User: The target is a DUF3168 domain-containing protein from an unclassified Rhizobacter, possibly just one domain of it: MSIQVNTTHERILQRIDQALQALQAAGTDAAVRVHRGRVDAFGADELPAINIRRSTGQAEAFADMVSRGLMEFELDFHVRGDDWETAADRLHLQAHRAIAVDAGLNTLGRGLRCTRTEPRAEGGDETIGRLTATYQVQALTRGSDLALVS

The starting design is a 69-residue minibinder: SEKEEAEKAYEQAMADVEEALRVVLKELEEVEDNGGDEEELERLLKKGDVLLLQYVKAMIALQAAEDSN

Backbone model:
């Protein structure tokens, strides 16, 4: 095993990304594309897409999460169509099931749960939307070391 | 009916793969407890990744079957 240079939180994000890549690989005709930390708007030819990002929070809330080993991240589901909320909900369910069963993630954390969802129409075009799902997971740690869980 | 039979088959496939994933997780724990042999850990993680893809394929197929008439 290589020398571990990533925090447990970064390793968790890497496993989430890897688990969601299974959706991309399984869809031979699917256009689901998985991104991490995308900041630019998605063009219509890039949809549907999932964006993984680490949540930011108030300083007090962040400190409390760190002391309990809680990690927060967000999945943005970018979809199009008149029924975009339904499409986003279905993509969310697929993503949730994939990350919940990932063996690597289950060695790094416990109690994965979706705590909030927030749909939004993007750019005033009612045929394009985003569903943001906020997740919490209890990161497994060895004492106070942020870089190592096992 | 054919639709109901297909849905139950995909549900069973998902359950079978989920159980196999549970076994992989247990084996990973045992390897880590016994010294963390890097080659064995890598083998088990790759096995888990293959099972994950099978799980996702079954999940997508089930959703397609549920949506069909």

Where do the two meet?

Expert: The binder's second helix lies across a mostly helical face of the target, covering the target's Ala19, Ala22, Leu23, Ala26, Gln94, Arg97, Ala98 and Val101. Salt bridges link binder Asp49 to target Arg15 and binder Asp67 to target Arg90. The first helix reaches target Val101 and Asn106. All structures here are computed, so every effect on binding is a prediction, not a measurement.

User: What does D49Q/V56E do to the starting design?

Expert: Predicted affinity falls sharply, and the variant has no reliable placement on the target. Binder Asp49 pairs with target Arg15, while Val56 rests against target Ala22 and Leu23. Glutamine removes the charge from that pair, and glutamate brings a charge to a nonpolar patch. Either could be responsible.

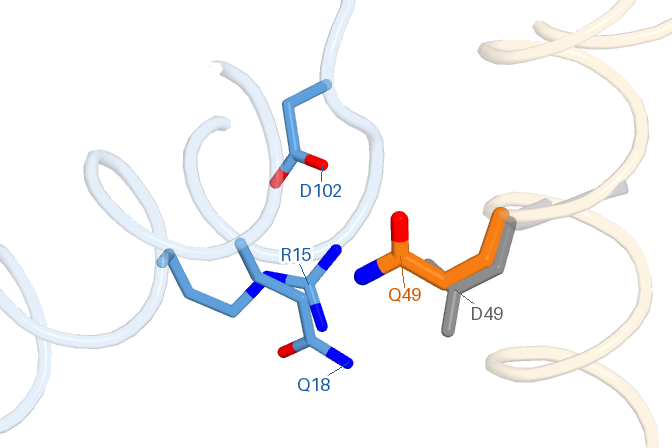
D49Q overlaid on the earlier pose near target Arg15, Gln18 and Asp102, with the old side chain gray, the new one orange and target residues blue. Only one of the repeated predictions is pictured each time, with dashes for its possible hydrogen bonds; the description keeps to bonds found in a majority of the models.

User: And D49H/L53F?

Expert: This also brings a steep fall in predicted affinity, with no dependable pose. Histidine cannot supply aspartate's negative charge to target Arg15. Phenylalanine puts a rigid ring where binder Leu53 meets target Ala25 and Ala26, and may fit poorly there. Their effects cannot be separated.

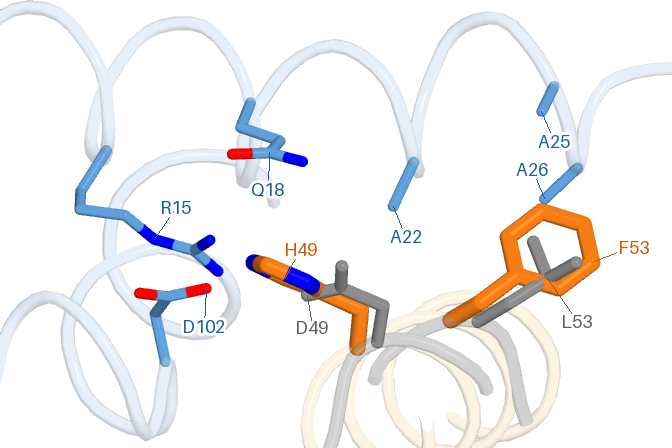
D49H/L53F overlaid on the earlier pose, with target Arg15, Ala25, Ala26 and Asp102.

User: How does D49F/Y55V fare?

Expert: Predicted affinity falls a long way, and the binding position becomes uncertain. Phenylalanine cannot form the salt bridge, and valine is much smaller than binder Tyr55, whose ring lies against target Arg97 and Val101. Losing Asp49 is common to these rounds, which suggests it is useful despite the like charge of target Asp102 nearby, but it has not been replaced alone.

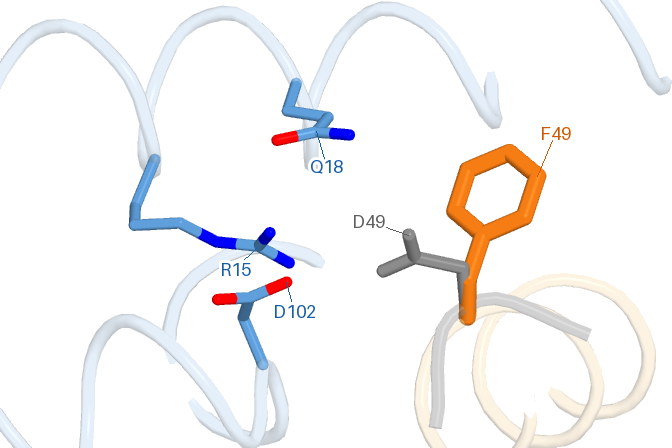
D49F overlaid on the earlier pose beside target Arg15, Gln18 and Asp102.

User: What about I60L by itself?

Expert: Predicted affinity falls. Binder Ile60 only grazes target Ala26 and Gln94, whereas leucine settles against target Leu23 and Gln94. Meanwhile binder Val56 loses touch with target Ala22, so the new packing may come at a neighbor's expense.

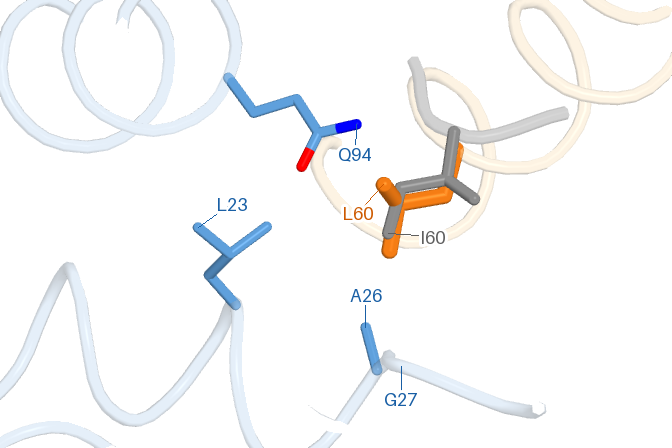
I60L with target Leu23, Ala26 and Gln94.

User: What happens in the round with Y55H?

Expert: The fall in predicted affinity is large, and no convincing complex emerges. Histidine is still a ring, but smaller and more polar than tyrosine. It probably offers too little nonpolar surface to target Val101 and the hydrocarbon stretch of target Arg97.

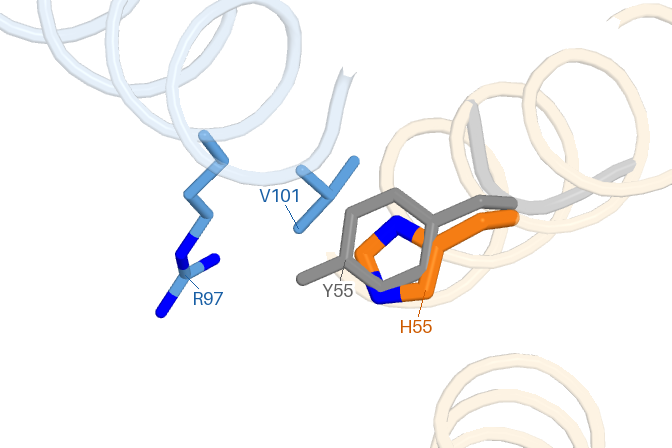
Y55H overlaid on the earlier pose next to target Arg97 and Val101.

User: And I60Y?

Expert: Predicted affinity falls steeply, leaving no trustworthy pose. Isoleucine's light contact with target Ala26 and Gln94 need not mean there is space to fill, and tyrosine may be too bulky there.

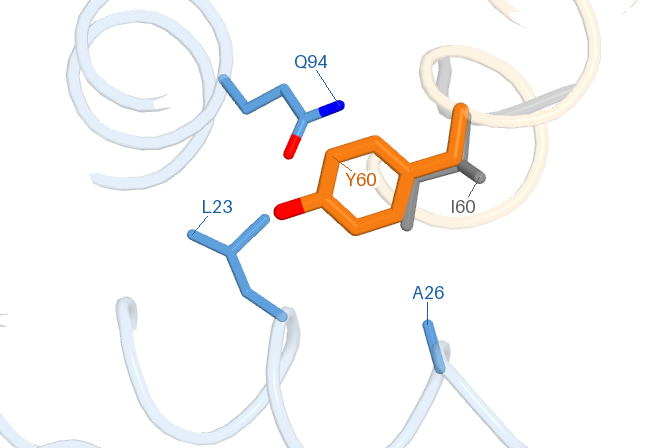
I60Y overlaid on the earlier pose among target Leu23, Ala26 and Gln94.

User: What is the effect of V56M?

Expert: A large fall in predicted affinity, with the docking again uncertain. Binder Val56 fits against target Ala22 and Leu23. Methionine is nonpolar too, but longer and more flexible, so the spot seems to want a compact shape as well as a hydrophobic one.

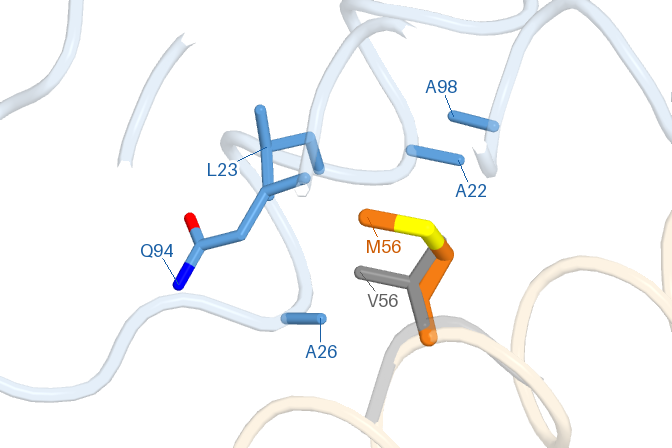
V56M with target Ala22, Leu23, Ala26 and Ala98.

User: How about K57M?

Expert: Predicted affinity falls heavily, and the binder finds no well-defined position. Binder Lys57 leans on target Ala26, which methionine could plausibly do too. The lost positive charge might matter on such an acidic binder, but the contacts do not explain the result.

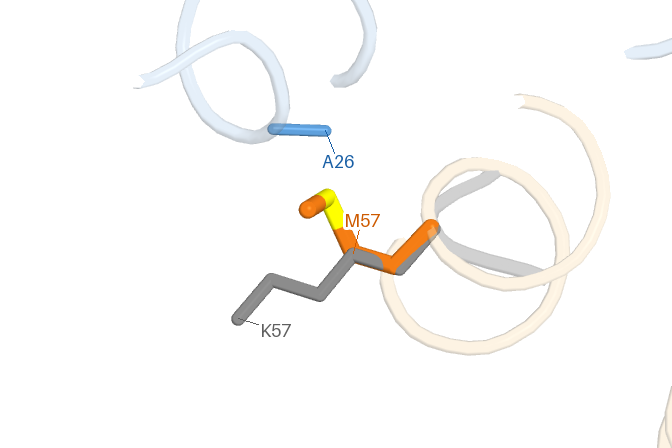
K57M overlaid on the earlier pose beside target Ala26.

User: What does Q63E do?

Expert: It makes predicted affinity fall sharply. Binder Gln63 both lies against target Gln94 and hydrogen bonds to it. Glutamate keeps the hydrogen bond but loses the packing in this model, a modest change that hardly accounts for so large an effect.

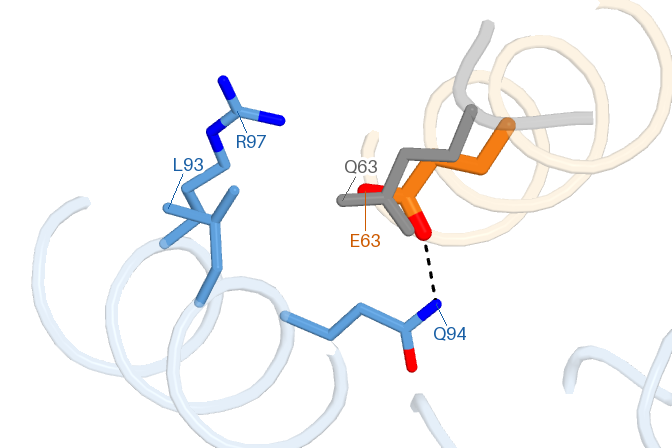
Q63E with target Leu93, Gln94 and Arg97.

User: And the pair L28Y/M59R?

Expert: Predicted affinity falls far, with no credible pose, so the starting sequence remains the best design so far. Binder Leu28 just brushes target Ala103 and Thr107, and Met59 lies along target Gln94 and Arg97. Arginine could be repelled by Arg97, or the tyrosine could crowd the first helix's contact.

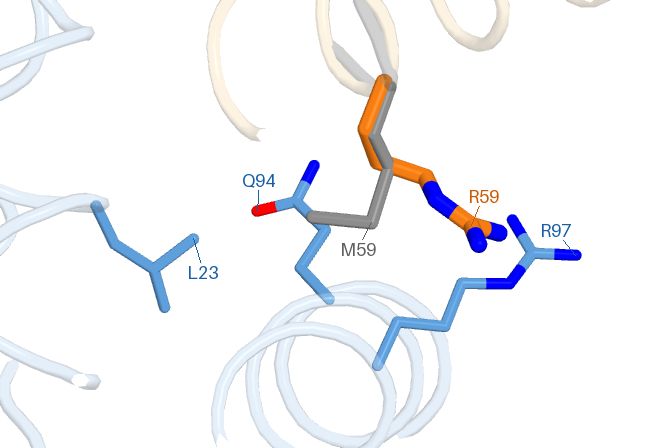
M59R overlaid on the earlier pose near target Leu23, Gln94 and Arg97.

User: What comes of L53P?

Expert: Predicted affinity rises, making this the best design so far, and Pro53 is carried forward. Leucine's contacts with target Ala25 and Ala26 go, proline makes no lasting contact itself, and binder Leu52 loses target Ala22. The gains are on the first helix, where binder Leu25 now meets target Val101 and Ala103, and binder Leu28 closes onto Ala103. Proline lacks a backbone NH and tends to bend helices, so it may shift the binder in a way that seats the first helix better.

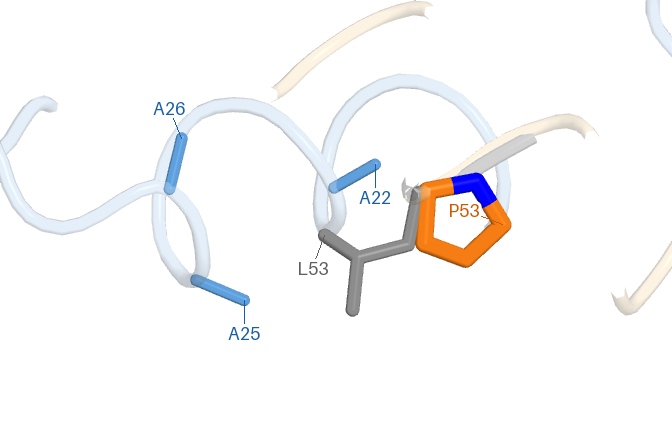
L53P with target Ala22, Ala25 and Ala26.

User: On that design, what does E32F/M59Y do?

Expert: Predicted affinity falls. Binder Glu32 touches target Thr107 and forms a salt bridge with target Arg110, and phenylalanine trades both for target Leu140. Tyr59 keeps methionine's contacts with target Gln94 and Arg97 and adds target Leu93. Binder Tyr55 also gains a hydrogen bond to Arg97, and binder Val56 reaches target Ala98. The lost charge pair may outweigh all this, though neither replacement is isolated.

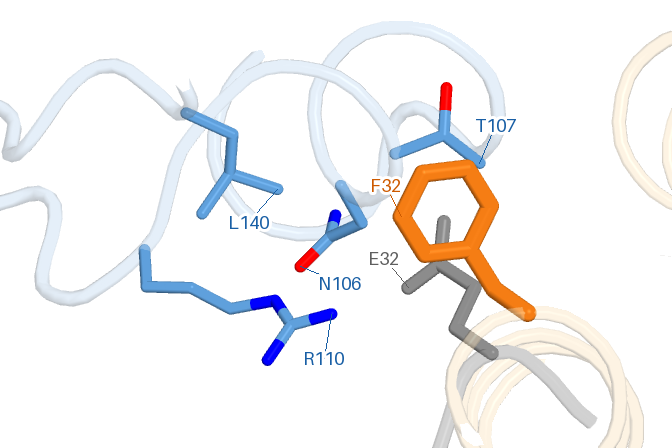
E32F with target Thr107, Arg110 and Leu140.

User: What about Y55F/I60L?

Expert: Predicted affinity holds about level with the L53P design, and the pair is not kept. Phe55 covers target Arg97 and Val101 as tyrosine does, suggesting that a large, mostly nonpolar ring matters more than the hydroxyl. Binder Ile60 rests on target Ala26 here, and leucine adds target Leu23 and Gln94. As before, leucine's extra contact yields no evident benefit.

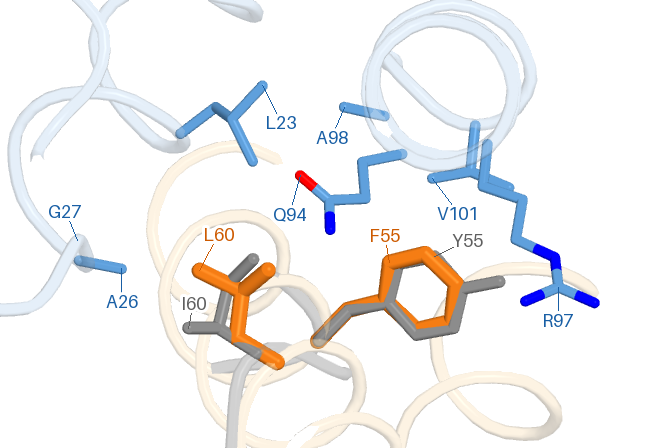
Y55F/I60L with target Leu23, Ala26, Gln94, Arg97 and Val101.

User: How does Q63E behave with Pro53 present?

Expert: This time predicted affinity is essentially unchanged, and Gln63 stays. Both side chains touch target Arg90 and hydrogen bond to target Gln94, and glutamate also rests against Gln94. Contact with the positive Arg90 may help accommodate the acid. The same replacement can evidently have different effects depending on the rest of the binder.

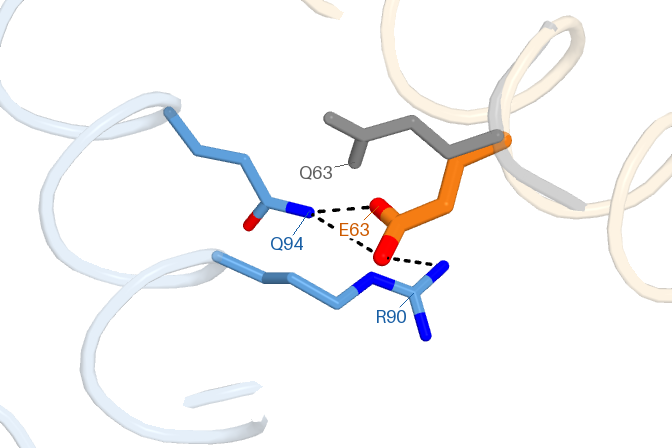
Q63E with target Arg90 and Gln94.

User: And L28V?

Expert: There is no real change in predicted affinity, so Leu28 is retained. Leucine contacts target Ala103 and Thr107, while the shorter valine contacts target Asn106 and Thr107. Binder Leu25 also gains a hydrogen bond to Asn106 involving the backbone. The exchange appears roughly even.

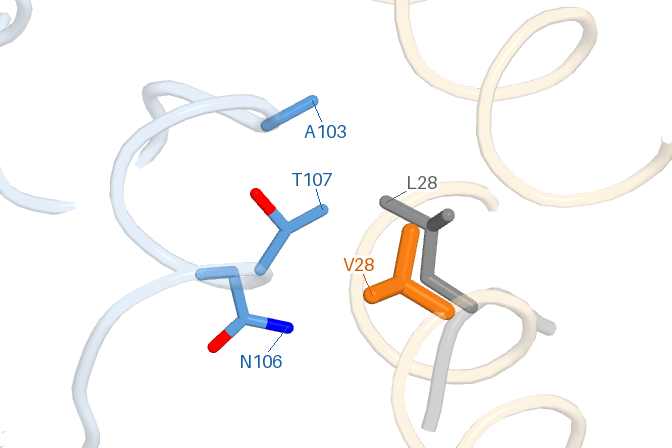
L28V with target Ala103, Asn106 and Thr107.

User: What does the round with L21I/L25V show?

Expert: Predicted affinity rises over the L53P design, and both replacements are kept. Ile21 holds leucine's contact with target Val101 and adds target Ala103. Val25 gives up Val101 but keeps Ala103 and target Asn106. Elsewhere, binder Glu18 meets Val101, binder Asp49 hydrogen bonds to target Gln18, and binder Glu32 leaves its salt bridge with target Arg110 and lies against target Arg142. Binder Met14 loses target Arg97, and binder Leu28 loses Ala103. The two beta-branched side chains may let the first helix nestle better, but neither can be credited alone.

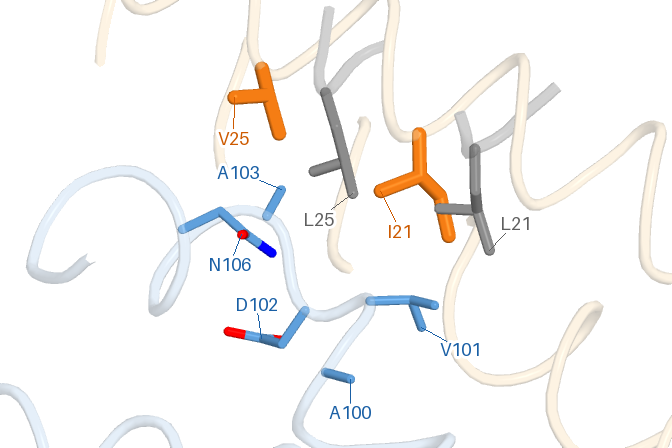
L21I/L25V with target Val101, Ala103 and Asn106.

User: Which design is best overall?

Expert: The one carrying L21I/L25V/L53P, whose predicted affinity is far above the start and whose interface is modeled with confidence: SEKEEAEKAYEQAMADVEEAIRVVVKELEEVEDNGGDEEELERLLKKGDVLLPQYVKAMIALQAAEDSN

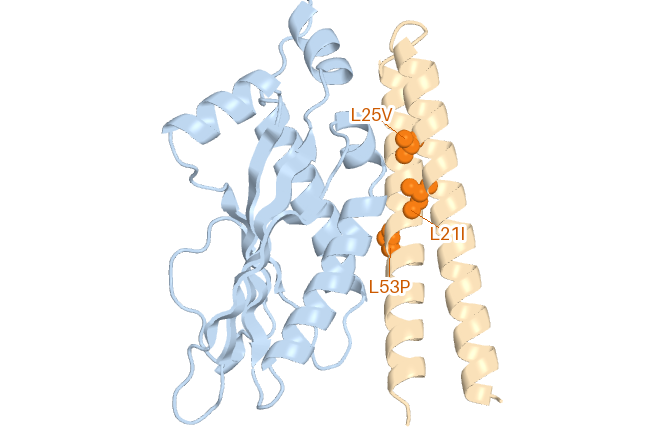
The final complex, with the target pale blue, the binder pale orange and side chains that differ from the start as orange spheres.

User: So what does this target want from a binder?

Expert: The predictions favor a closely fitted nonpolar center with charged partners around it. On the binder's second helix, that means Leu52 against target Ala19 and Ala22, compact Val56 against target Ala22 and Leu23, and a large aromatic ring at 55 over target Arg97 and Val101. Binder Met59, Ile60 and Gln63 surround target Gln94, with Gln63 supplying a hydrogen bond. Proline is favored over leucine at 53, apparently for indirect reasons.

On the first helix, the predictions favor Ile21 and Val25 together against target Val101, Ala103 and Asn106, with leucine or valine at 28 beside target Thr107. Acidic binder residues meet the surrounding target arginines in the final model: Asp49 with Arg15, Asp67 with Arg90, Glu29 with Arg110 and Glu32 with Arg142.

Judging from the starting design, the predictions argue against histidine at 55, a longer side chain at 56, a bulky ring at 60 and methionine in place of Lys57. Removing the acid at 49 or 32 also looks unfavorable, though that evidence comes only from paired replacements.